# Reading a Nanobody Interface on a Bacterial Toxin, Swap by Swap

One aspartate on this target meets three different side chains of the starting binder: a Phe, a Tyr and a Lys. A single acidic residue can thus be approached through packing, hydrogen bonding and charge at once, which makes it a good place to start reading the interface.

The target is a toxin from Pseudomonadota, and the sequence shown may be one domain of it. The binder is a nanobody, a single antibody domain that reaches its target mainly through three loops, CDR1 to CDR3. Both chains are numbered sequentially as shown.

Target toxin: MLTINGWTILAHPLFLDQLEKLIGAVEELKEKKPHEYQKKPSTKLLAALNKLLFQSIPTDPTAAVYRQGGTLGEAHKHWFRAKFGNGRFRLFFRYSSAEKIIIFAWVNDETKLRTYGSRTDAYKVFKAMLQKGNPPDDWDALCASASDQATVDRLGKSSPPNS

Starting nanobody: QVQLVESGGGLAQAGGSLRLSCAASGRTDSIYFMAWFRQPPGKEREFVAAGYWSSDTTYYADSVKGRFTISRDNAKNTVYLQMNSLKPEDTAVYYCAAKVRLPGGSDPFAVYWGQGTQVTVSS

The predicted pose of the binder on its target:
């Protein structure tokens, strides 16, 4: 399992689907425009997301900036989010200080924000997903969803390259 | 290593009942958490119910609260899902999962999954 600053890093399959699509988009840009792709929006978005996943959040997932308060409802205050992309995107995650585990669960889609007309739609969508059990709201169920070997391997393959 | 085998699936009518079983074998003394998930046709897998191996603490998805009950038989290393008041929306492949503690090393736990059992609820 991937460990950063003593935190075990896991990801839910929902988030891995999103991350892999973004990586694939950047890889395609790199192949087509190898000297320009670093300036493209998808590449900048992936860089910002990678910084959150592998640097900022593992430095201190308890930071007050990640607290969403009661926006998902009083029963869901144990969910946190990091804003990125000039505040257009929210990365939802949980952590356990006792187990030293961080689990990244979902990012809102900018297209869905335009469809629903406000940034608060990200919270409504994620709350509805939790109510349906995907991702699970229970901590150990969430861990189970993120911990099968295939899912752990997908996250390892999605870690940023050194070059 | 833990192996999980689900059973008890089949065809039921709306309003009916089924009882699923998940038999655990191998290093079962390390299991501390068991859960049921389901995958409806054409949809992603979703959480159903969970319980702890050594306590009465249980959790349920909103869609099954009051209708489904998770229980455990320690002597048989088996977890059950009693499904009452079945609805066509409960049609899915049901999976059992176990979270186990690992002794020592860099990985403090592992998760094992069963093969799944089909539940079909007709109207």
């Amino acid at each position: 399992m991937l460990t950063i600053n003593g935190w075990t890093i896991l990801a839910h399959p929902l988030f891995l689907d999103q991350l892999e699509k973004l990586i694939g988009a950047v890889e395609e840009l790199k192949e087509k425009k190898p000297h320009e792709y670093q300036k493209k929006p998808s590449t900048k978005l992936l860089a910002a997301l990678n910084k959150l996943l592998f640097q900022s959040i593992p430095t201190d997932p308890t930071a007050a900036v990640y607290r969403q308060g009661g926006t998902l409802g009083e029963a869901h205050k144990h969910w946190f989010r990091a804003k990125f992309g000039n505040g257009r995107f929210r990365l939802f995650f949980r952590y356990s200080s006792a187990e030293k585990i961080i689990i990244f669960a979902w990012v809102n889609d900018e297209t869905k924000l335009r469809t629903y007309g406000s940034r608060t739609d990200a919270y409504k969508v994620f709350k509805a997903m939790l109510q349906k059990g995907n991702p699970p709201d229970d901590w150990d169920a969430l861990c189970a969803s993120a911990s099968d070997q295939a899912t752990v391997d997908r996250l390892g393959k999605s870690s940023p390259p050194n070059s | 290593q833990v192996q999980l085998v689900e059973s008890g699936g089949g065809l039921a009518q709306a309003g009916g009942s089924l009882r699923l079983s998940c038999a655990a074998s191998g290093r079962t003394d390390s299991i501390y958490f068991m859960a049921w998930f389901r995958q409806p046709p054409g949809k992603e897998r979703e959480f159903v119910a969970a319980g702890y191996w050594s306590s009465d603490t249980t959790y349920y998805a909103d869609s099954v609260k009051g209708r489904f009950t998770i229980s455990r038989d320690n002597a048989k290393n088996t977890v059950y899902l009693q499904m009452n008041s079945l609805k066509p929306e409960d049609t899915a492949v049901y999976y059992c999962a176990a979270k186990v503690r690992l002794p020592g090393g860099s990985d403090p736990f592992a998760v094992y999954w069963g093969q799944g059992t089909q539940v079909t609820v007709s109207s």

The aspartate is Asp140 of the target. The binder's Phe33 (CDR1) packs on it and on the target's Ala141, Tyr52 (CDR2) packs on it and hydrogen-bonds to it, and Lys99 (CDR3) forms salt bridges with it and with the target's Glu99. Nearby, the binder's Tyr59 packs on the target's Asp138. Further along CDR3, Phe109 packs on Ile101, and Val111 on Ala144 and Ser147.

Structures and outcomes here are computed, not measured: every effect reported below rests on how a structure prediction model scores the interface. Whether any of these designs really binds is unknown. Each variant is compared with the parent, meaning the best design so far.

## Y32N with Y52F

This variant is predicted to weaken binding. In the parent, the binder's Tyr32 (CDR1) only grazes the target's Glu99 and Asp140, while Tyr52 packs on Asp140 and hydrogen-bonds to it. The model does not place the variant reliably, so its new contacts cannot be read. Phe52 keeps the ring but has no hydroxyl, so a lost hydrogen bond may contribute; the pair does not show how much Asn32 matters. The parent stays the starting design.

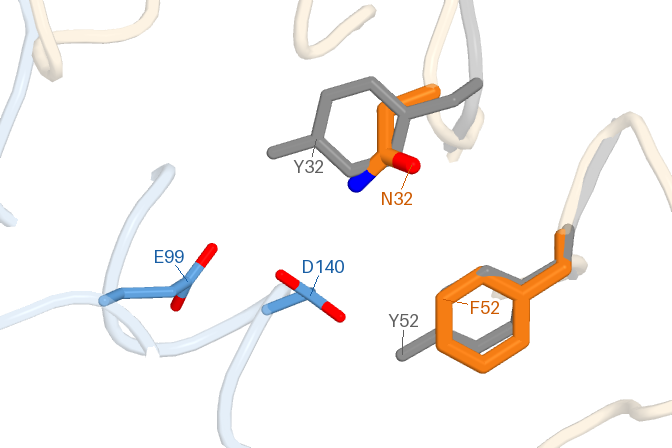
Y32N and Y52F beside the target's Glu99 and Asp140, with the variant laid onto the earlier design's pose; the old side chains are gray, the new ones orange and the target's residues blue. Each close-up shows one of several predicted models, with close polar atoms joined by dashes; the text follows the consensus of the predictions, so the two can differ.

## F33N with D107S

The predicted effect is negative. Phe33 packs on the target's Asp140 and Ala141, and the binder's Asp107 (CDR3) has only a marginal contact with Met1. The variant's pose is uncertain. Asn33 is smaller and polar, so it probably covers Ala141 less well than Phe does, though Ser107 arrives in the same step and could share the blame. Neither swap is kept.

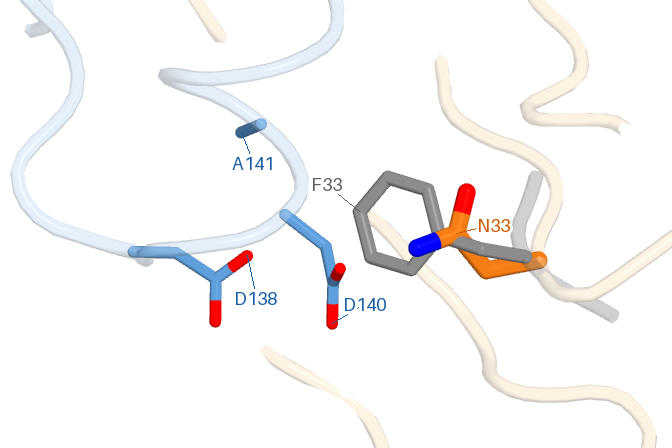
F33N beside the target's Asp138, Asp140 and Ala141, with the variant laid onto the earlier design's pose.

## Y52M with D107Q

Binding is again predicted to weaken. Tyr52 is the residue that both packs on and hydrogen-bonds to the target's Asp140; Asp107 still does little beyond brushing Met1. No trustworthy placement comes back for the variant. Met52 is greasy but has neither ring nor hydroxyl, a likely handicap beside an aspartate. The role of Gln107 remains open, and the parent is unchanged.

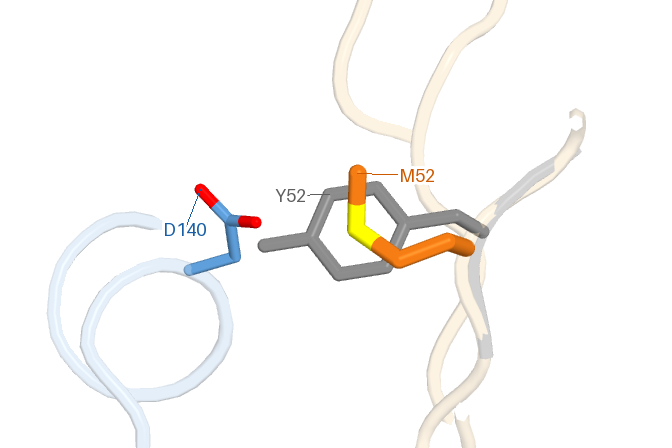
Y52M beside the target's Asp140.

## S54D with D107L

This variant is predicted to strengthen binding by a large margin, and both swaps are carried forward. Leu107 now packs on the target's Met1, Thr8 and Ile101, where Asp107 had hardly any contact. A greasy side chain plausibly suits Met1 and Ile101 better than a charged one. Residue 54 (CDR2) has no lasting target contact as Ser or as Asp, so its share cannot be read from the contacts.

Elsewhere, the backbone of the binder's Asp62 gains a hydrogen bond to the backbone of the target's Gln131. Lys99 loses its salt bridge with Glu99, and Val111 its packing on Ser147.

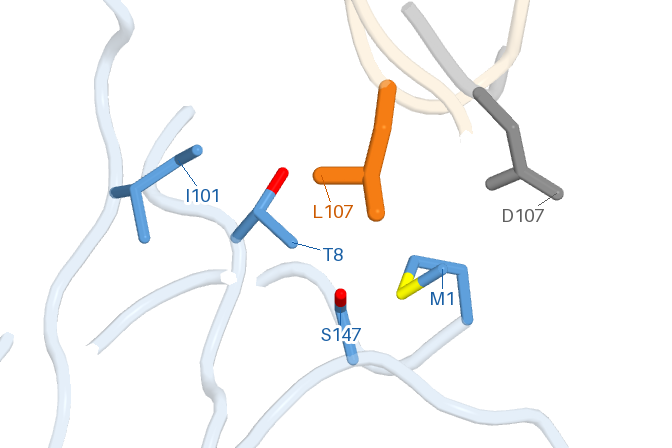
D107L beside the target's Met1, Thr8, Ile101 and Ser147.

## Y52R with V111R

The new parent carries Asp54 and Leu107. Against it, this variant is predicted to weaken binding greatly. Tyr52 packs on and hydrogen-bonds to the target's Asp140, and Val111 packs on Ala144. The modelled pose is too uncertain to show what either Arg does. Opposite charge alone would seem to favor Arg52 near Asp140, so the loss of the aromatic ring, or a bulky charge at position 111 near Ala144, may be what costs. The pair cannot separate them, and both are dropped.

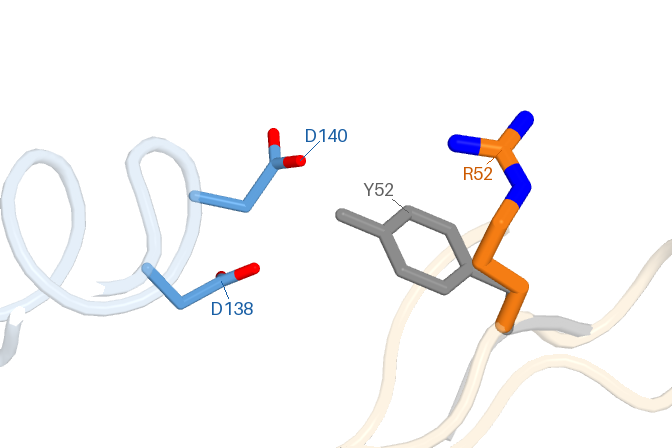
Y52R beside the target's Asp138 and Asp140, with the variant laid onto the earlier design's pose.

## Y59F with L107D

The predicted effect is strongly negative. Tyr59 (CDR2) packs on the target's Asp138, and Leu107 on Met1, Thr8 and Ile101. The variant cannot be placed with confidence. Returning a charged Asp to a greasy patch is a plausible cause, but the loss of Tyr59's hydroxyl comes with it. Leu107 and Tyr59 both stay in the parent.

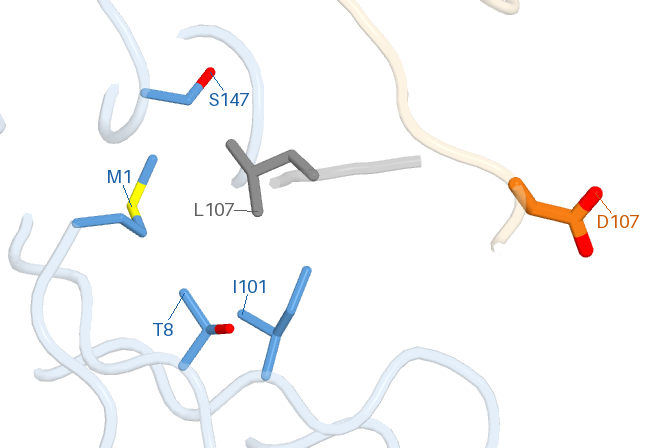
L107D beside the target's Met1, Thr8, Ile101 and Ser147, with the variant laid onto the earlier design's pose.

## Y32N with Y52L

Here too binding is predicted to weaken greatly. This time the contacts are readable: Leu52 scarcely reaches the target's Asp140, where Tyr52 packed and hydrogen-bonded. Asn32 has no steady contact, and Tyr32 had only a slight one. Lys99 regains a salt bridge with Glu99 and the binder's Pro108 packs on Ile101, yet the prediction still falls. Leu52 can offer neither hydroxyl nor ring, which likely matters here. The parent stands.

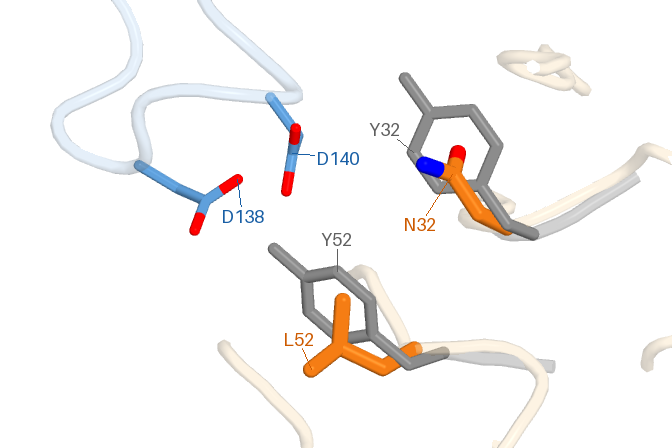
Y32N and Y52L beside the target's Asp138 and Asp140.

## F33Y with L107Y

This variant is predicted to weaken binding by a wide margin, although position 33 gains contacts. Tyr33 still packs on the target's Asp140 and Ala141, adds packing on Asp138, and hydrogen-bonds to Asp138 and to the backbone of Ala141. Tyr107 keeps Met1 and Thr8 but loses Ile101. Tyr is larger and more polar than Leu, which may suit that patch less well. The contacts only partly explain so large a drop, and neither Tyr is retained.

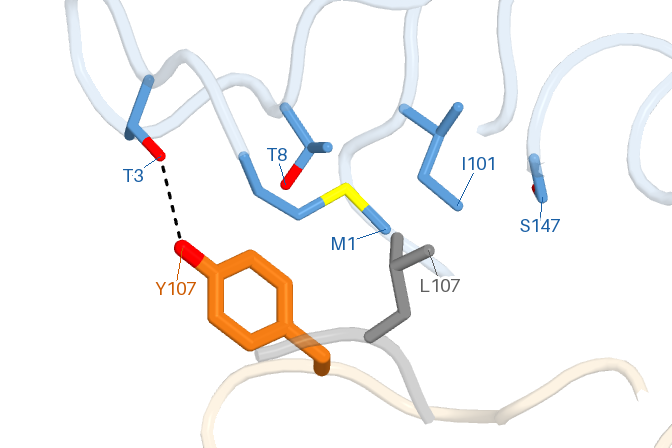
L107Y beside the target's Met1, Thr3, Thr8, Ile101 and Ser147.

## F109N with V111N

The predicted effect is negative, and large. In the parent, Phe109 packs on the target's Ile101, Cys143 and Ser147, and Val111 on Ala144. The variant has no dependable pose. Two greasy side chains become polar Asn at once, probably a poor exchange near Ile101 and Ala144, but the two positions cannot be told apart. Phe109 and Val111 remain.

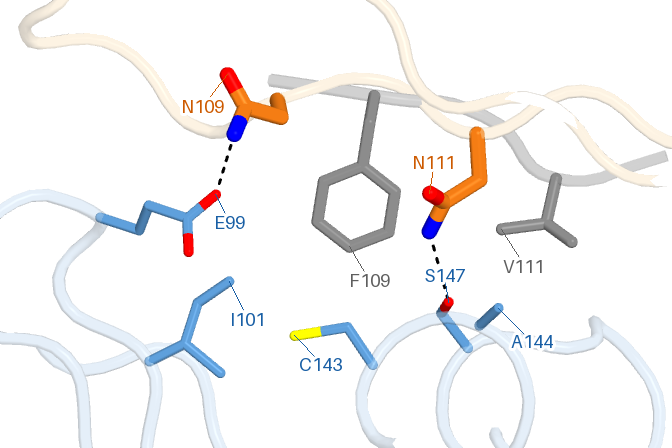
F109N and V111N beside the target's Glu99, Ile101, Cys143, Ala144 and Ser147.

## Y59F with L107E

Binding is predicted to weaken greatly. Phe59 still packs on the target's Asp138, as Tyr59 did, whereas Glu107 gives up Met1, Thr8 and Ile101 and finds no stable partner. A charged side chain is likely a poor replacement for Leu there, though the lost Tyr hydroxyl may also count.

Gains elsewhere do not rescue the prediction: Glu44 packs on Leu14, Lys99 forms a salt bridge with Glu99, and Val111 packs on Ser147. The parent is unchanged.

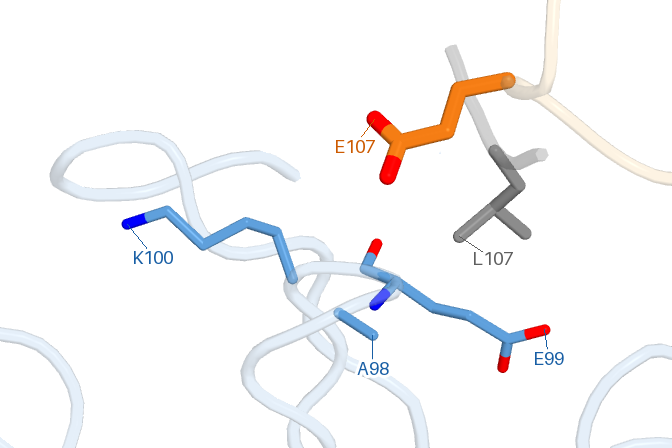
L107E beside the target's Ala98, Glu99 and Lys100, with the old binder laid onto the new pose.

## Y59R with P108Y

This variant is predicted to strengthen binding, and both swaps enter the parent. Arg59 keeps the packing on the target's Asp138 and adds a salt bridge with it, a sensible match of opposite charges. Pro108 (CDR3) packed on Glu99; Tyr108 holds no steady contact. The contacts therefore point toward Arg59 as the helpful member, without proving it.

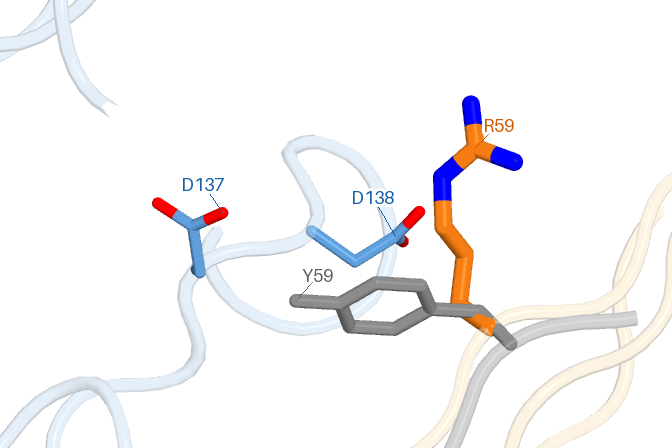
Y59R beside the target's Asp137 and Asp138.

## S30G with R59Y

Against the parent with Arg59 and Tyr108, this variant is predicted to weaken binding greatly. Tyr59 still packs on the target's Asp138 but the salt bridge is gone, a plausible cost. Position 30 (CDR1) touches nothing steadily, as Ser or as Gly.

Other contacts shift as well. Phe37 exchanges Pro136 for Ser145, Glu44 loses its hydrogen bond to Asn134, and Phe47 its packing on Gly133. Lys99 gains a salt bridge with Glu99 and packing on Cys143. The parent keeps Ser30 and Arg59.

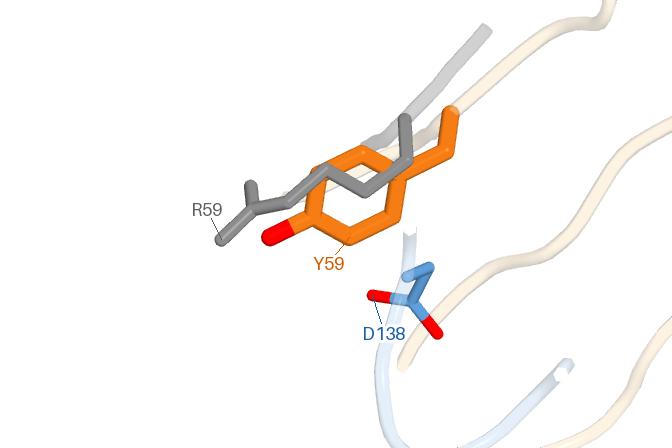
R59Y beside the target's Asp138.

## R59E with V111I

The predicted effect is strongly negative. Glu59 places a negative charge close to the target's Asp138, where Arg59 had formed a salt bridge; repulsion between like charges is the likely problem. Ile111 packs on Ala144 just as Val111 did, so its contacts suggest no cause. Lys99 gains a salt bridge with Glu99, without saving the variant. Both swaps are discarded.

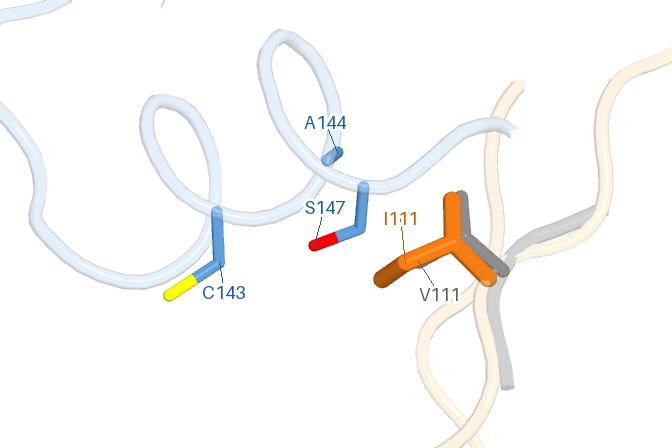
V111I beside the target's Cys143, Ala144 and Ser147.

## L107Q with F109N

This variant is predicted to weaken binding greatly. Gln107 leaves the target's Met1, Thr8 and Ile101 for a faint contact with Ala98 and Glu99. Asn109 trades packing on Ile101 for a hydrogen bond to Glu99. Polar side chains probably make poor substitutes for greasy ones here, though the swaps are not separated.

Tyr32 gains packing and a hydrogen bond at Asp140, and Phe37 moves from Pro136 to Ala144. Glu44 loses its hydrogen bond to Asn134. The parent still holds.

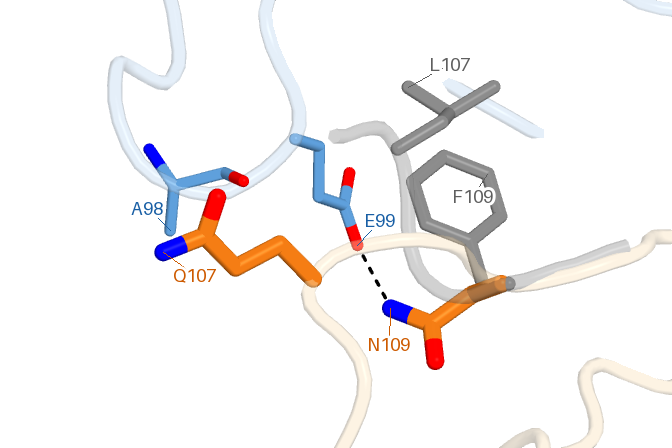
L107Q and F109N beside the target's Ala98 and Glu99, with the old binder laid onto the new pose.

## S30G with Y108P

Binding is predicted to strengthen, and both swaps are carried forward. Pro108 returns and packs on the target's Glu99, where Tyr108 had no steady contact. The binder's Ser106 also gains packing on Met1. Gly30, like Ser30, has no lasting contact, so any contribution from it goes unexplained. The restored packing is a reasonable, unproven source of the gain.

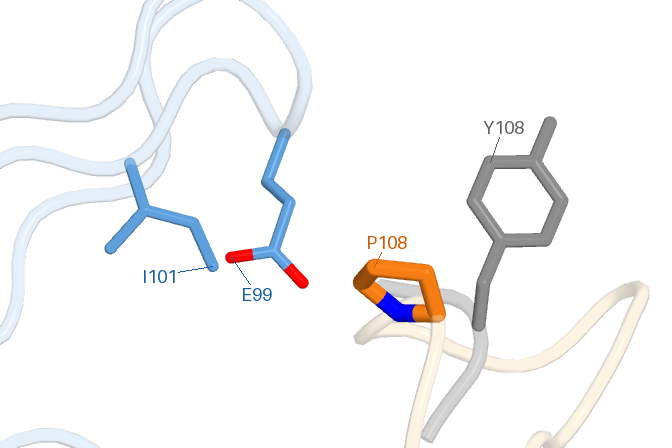
Y108P beside the target's Glu99 and Ile101.

## P108V with F109I

Against the parent with Gly30 and Pro108, the predicted effect is negative and large. Val108 loses the packing on the target's Glu99, and Ile109 loses Ile101 and Cys143. Ile is greasy but smaller than Phe and not aromatic, so it may fill the space less well.

Ser106 and Leu107 also lose Met1, and Glu46 its salt bridge with Lys132. New polar contacts, from Tyr32 to Asp140 and from Lys99 to Glu99, do not compensate. Pro108 and Phe109 stay.

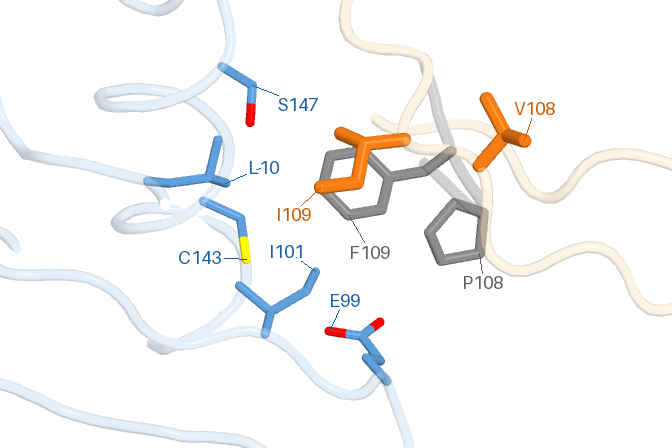
P108V and F109I beside the target's Leu10, Glu99, Ile101, Cys143 and Ser147.

## Y32F with Y52L

This variant is predicted to weaken binding greatly. Tyr52 packs on the target's Asp140 and hydrogen-bonds to both Asp138 and Asp140, while Tyr32 only skims Glu99 and Asp140. The variant's pose is not reliable enough to read. Leu52 again lacks the ring and the hydroxyl, a likely loss; Phe32 cannot be judged separately. Neither swap is adopted.

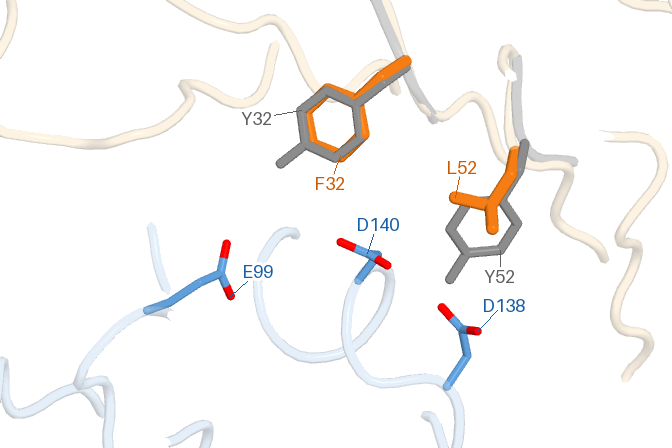
Y32F and Y52L beside the target's Glu99, Asp138 and Asp140, with the variant laid onto the earlier design's pose.

## The best design

The overall best is the variant that introduced S30G with Y108P. Relative to the start it carries S30G, S54D, Y59R and D107L, with Pro108 back as it began. It is predicted to bind far more strongly than the starting design, and its modelled interface is confident.

Final nanobody: QVQLVESGGGLAQAGGSLRLSCAASGRTDGIYFMAWFRQPPGKEREFVAAGYWDSDTTRYADSVKGRFTISRDNAKNTVYLQMNSLKPEDTAVYYCAAKVRLPGGSLPFAVYWGQGTQVTVSS

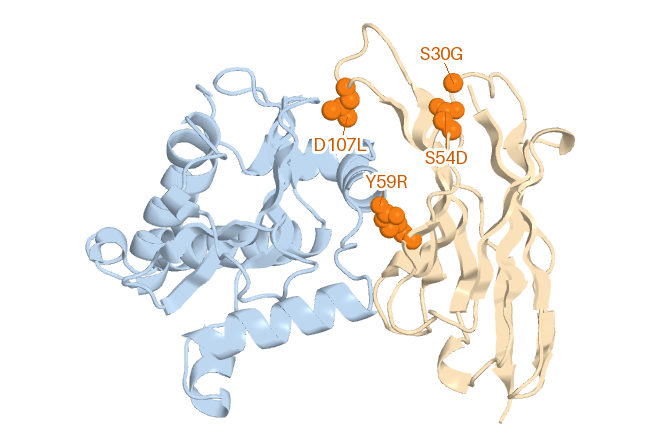
The whole final complex, with the target in pale blue, the binder in pale orange and the side chains that differ from the start as orange spheres.

## What this target wants from a binder

The predictions favor a binder that treats the site as two neighborhoods. The first is acidic, around the target's Asp138 and Asp140. Position 52 favors Tyr, which offers both ring and hydroxyl; Phe, Met, Leu and Arg each lack at least one, and every variant carrying them falls. Position 59 favors a positive charge: Arg appears in a gain, and variants replacing it with Tyr or Glu drop sharply. Glu is the one to avoid most clearly on chemical grounds. Lys99, never swapped, keeps a salt bridge with Asp140 in the final model.

The second is greasier, around Met1, Ile101, Cys143 and Ala144. Position 107 favors Leu; variants with Asp, Glu, Ser, Gln or Tyr there all do worse than their parents. Position 109 favors Phe over Asn or Ile. At 111, Val is the safe choice: Arg and Asn come with losses, while Ile keeps the contact and may not be at fault. Phe33 is best left alone, since even Tyr, with more contacts, sits in a losing pair. Pro108 packs on Glu99 and looks preferable to Val or Tyr, although Tyr108 was once part of a gain.

These lessons keep their doubt, because every variant changes two positions and none isolates a single swap. Positions 30 and 54 lie outside the steady contacts, so the benefit of Gly30 or Asp54, if any, is unresolved, as is the role of Tyr32. Extra contacts are no guarantee either: several variants gain a salt bridge from Lys99 to Glu99 and are still predicted to bind less well.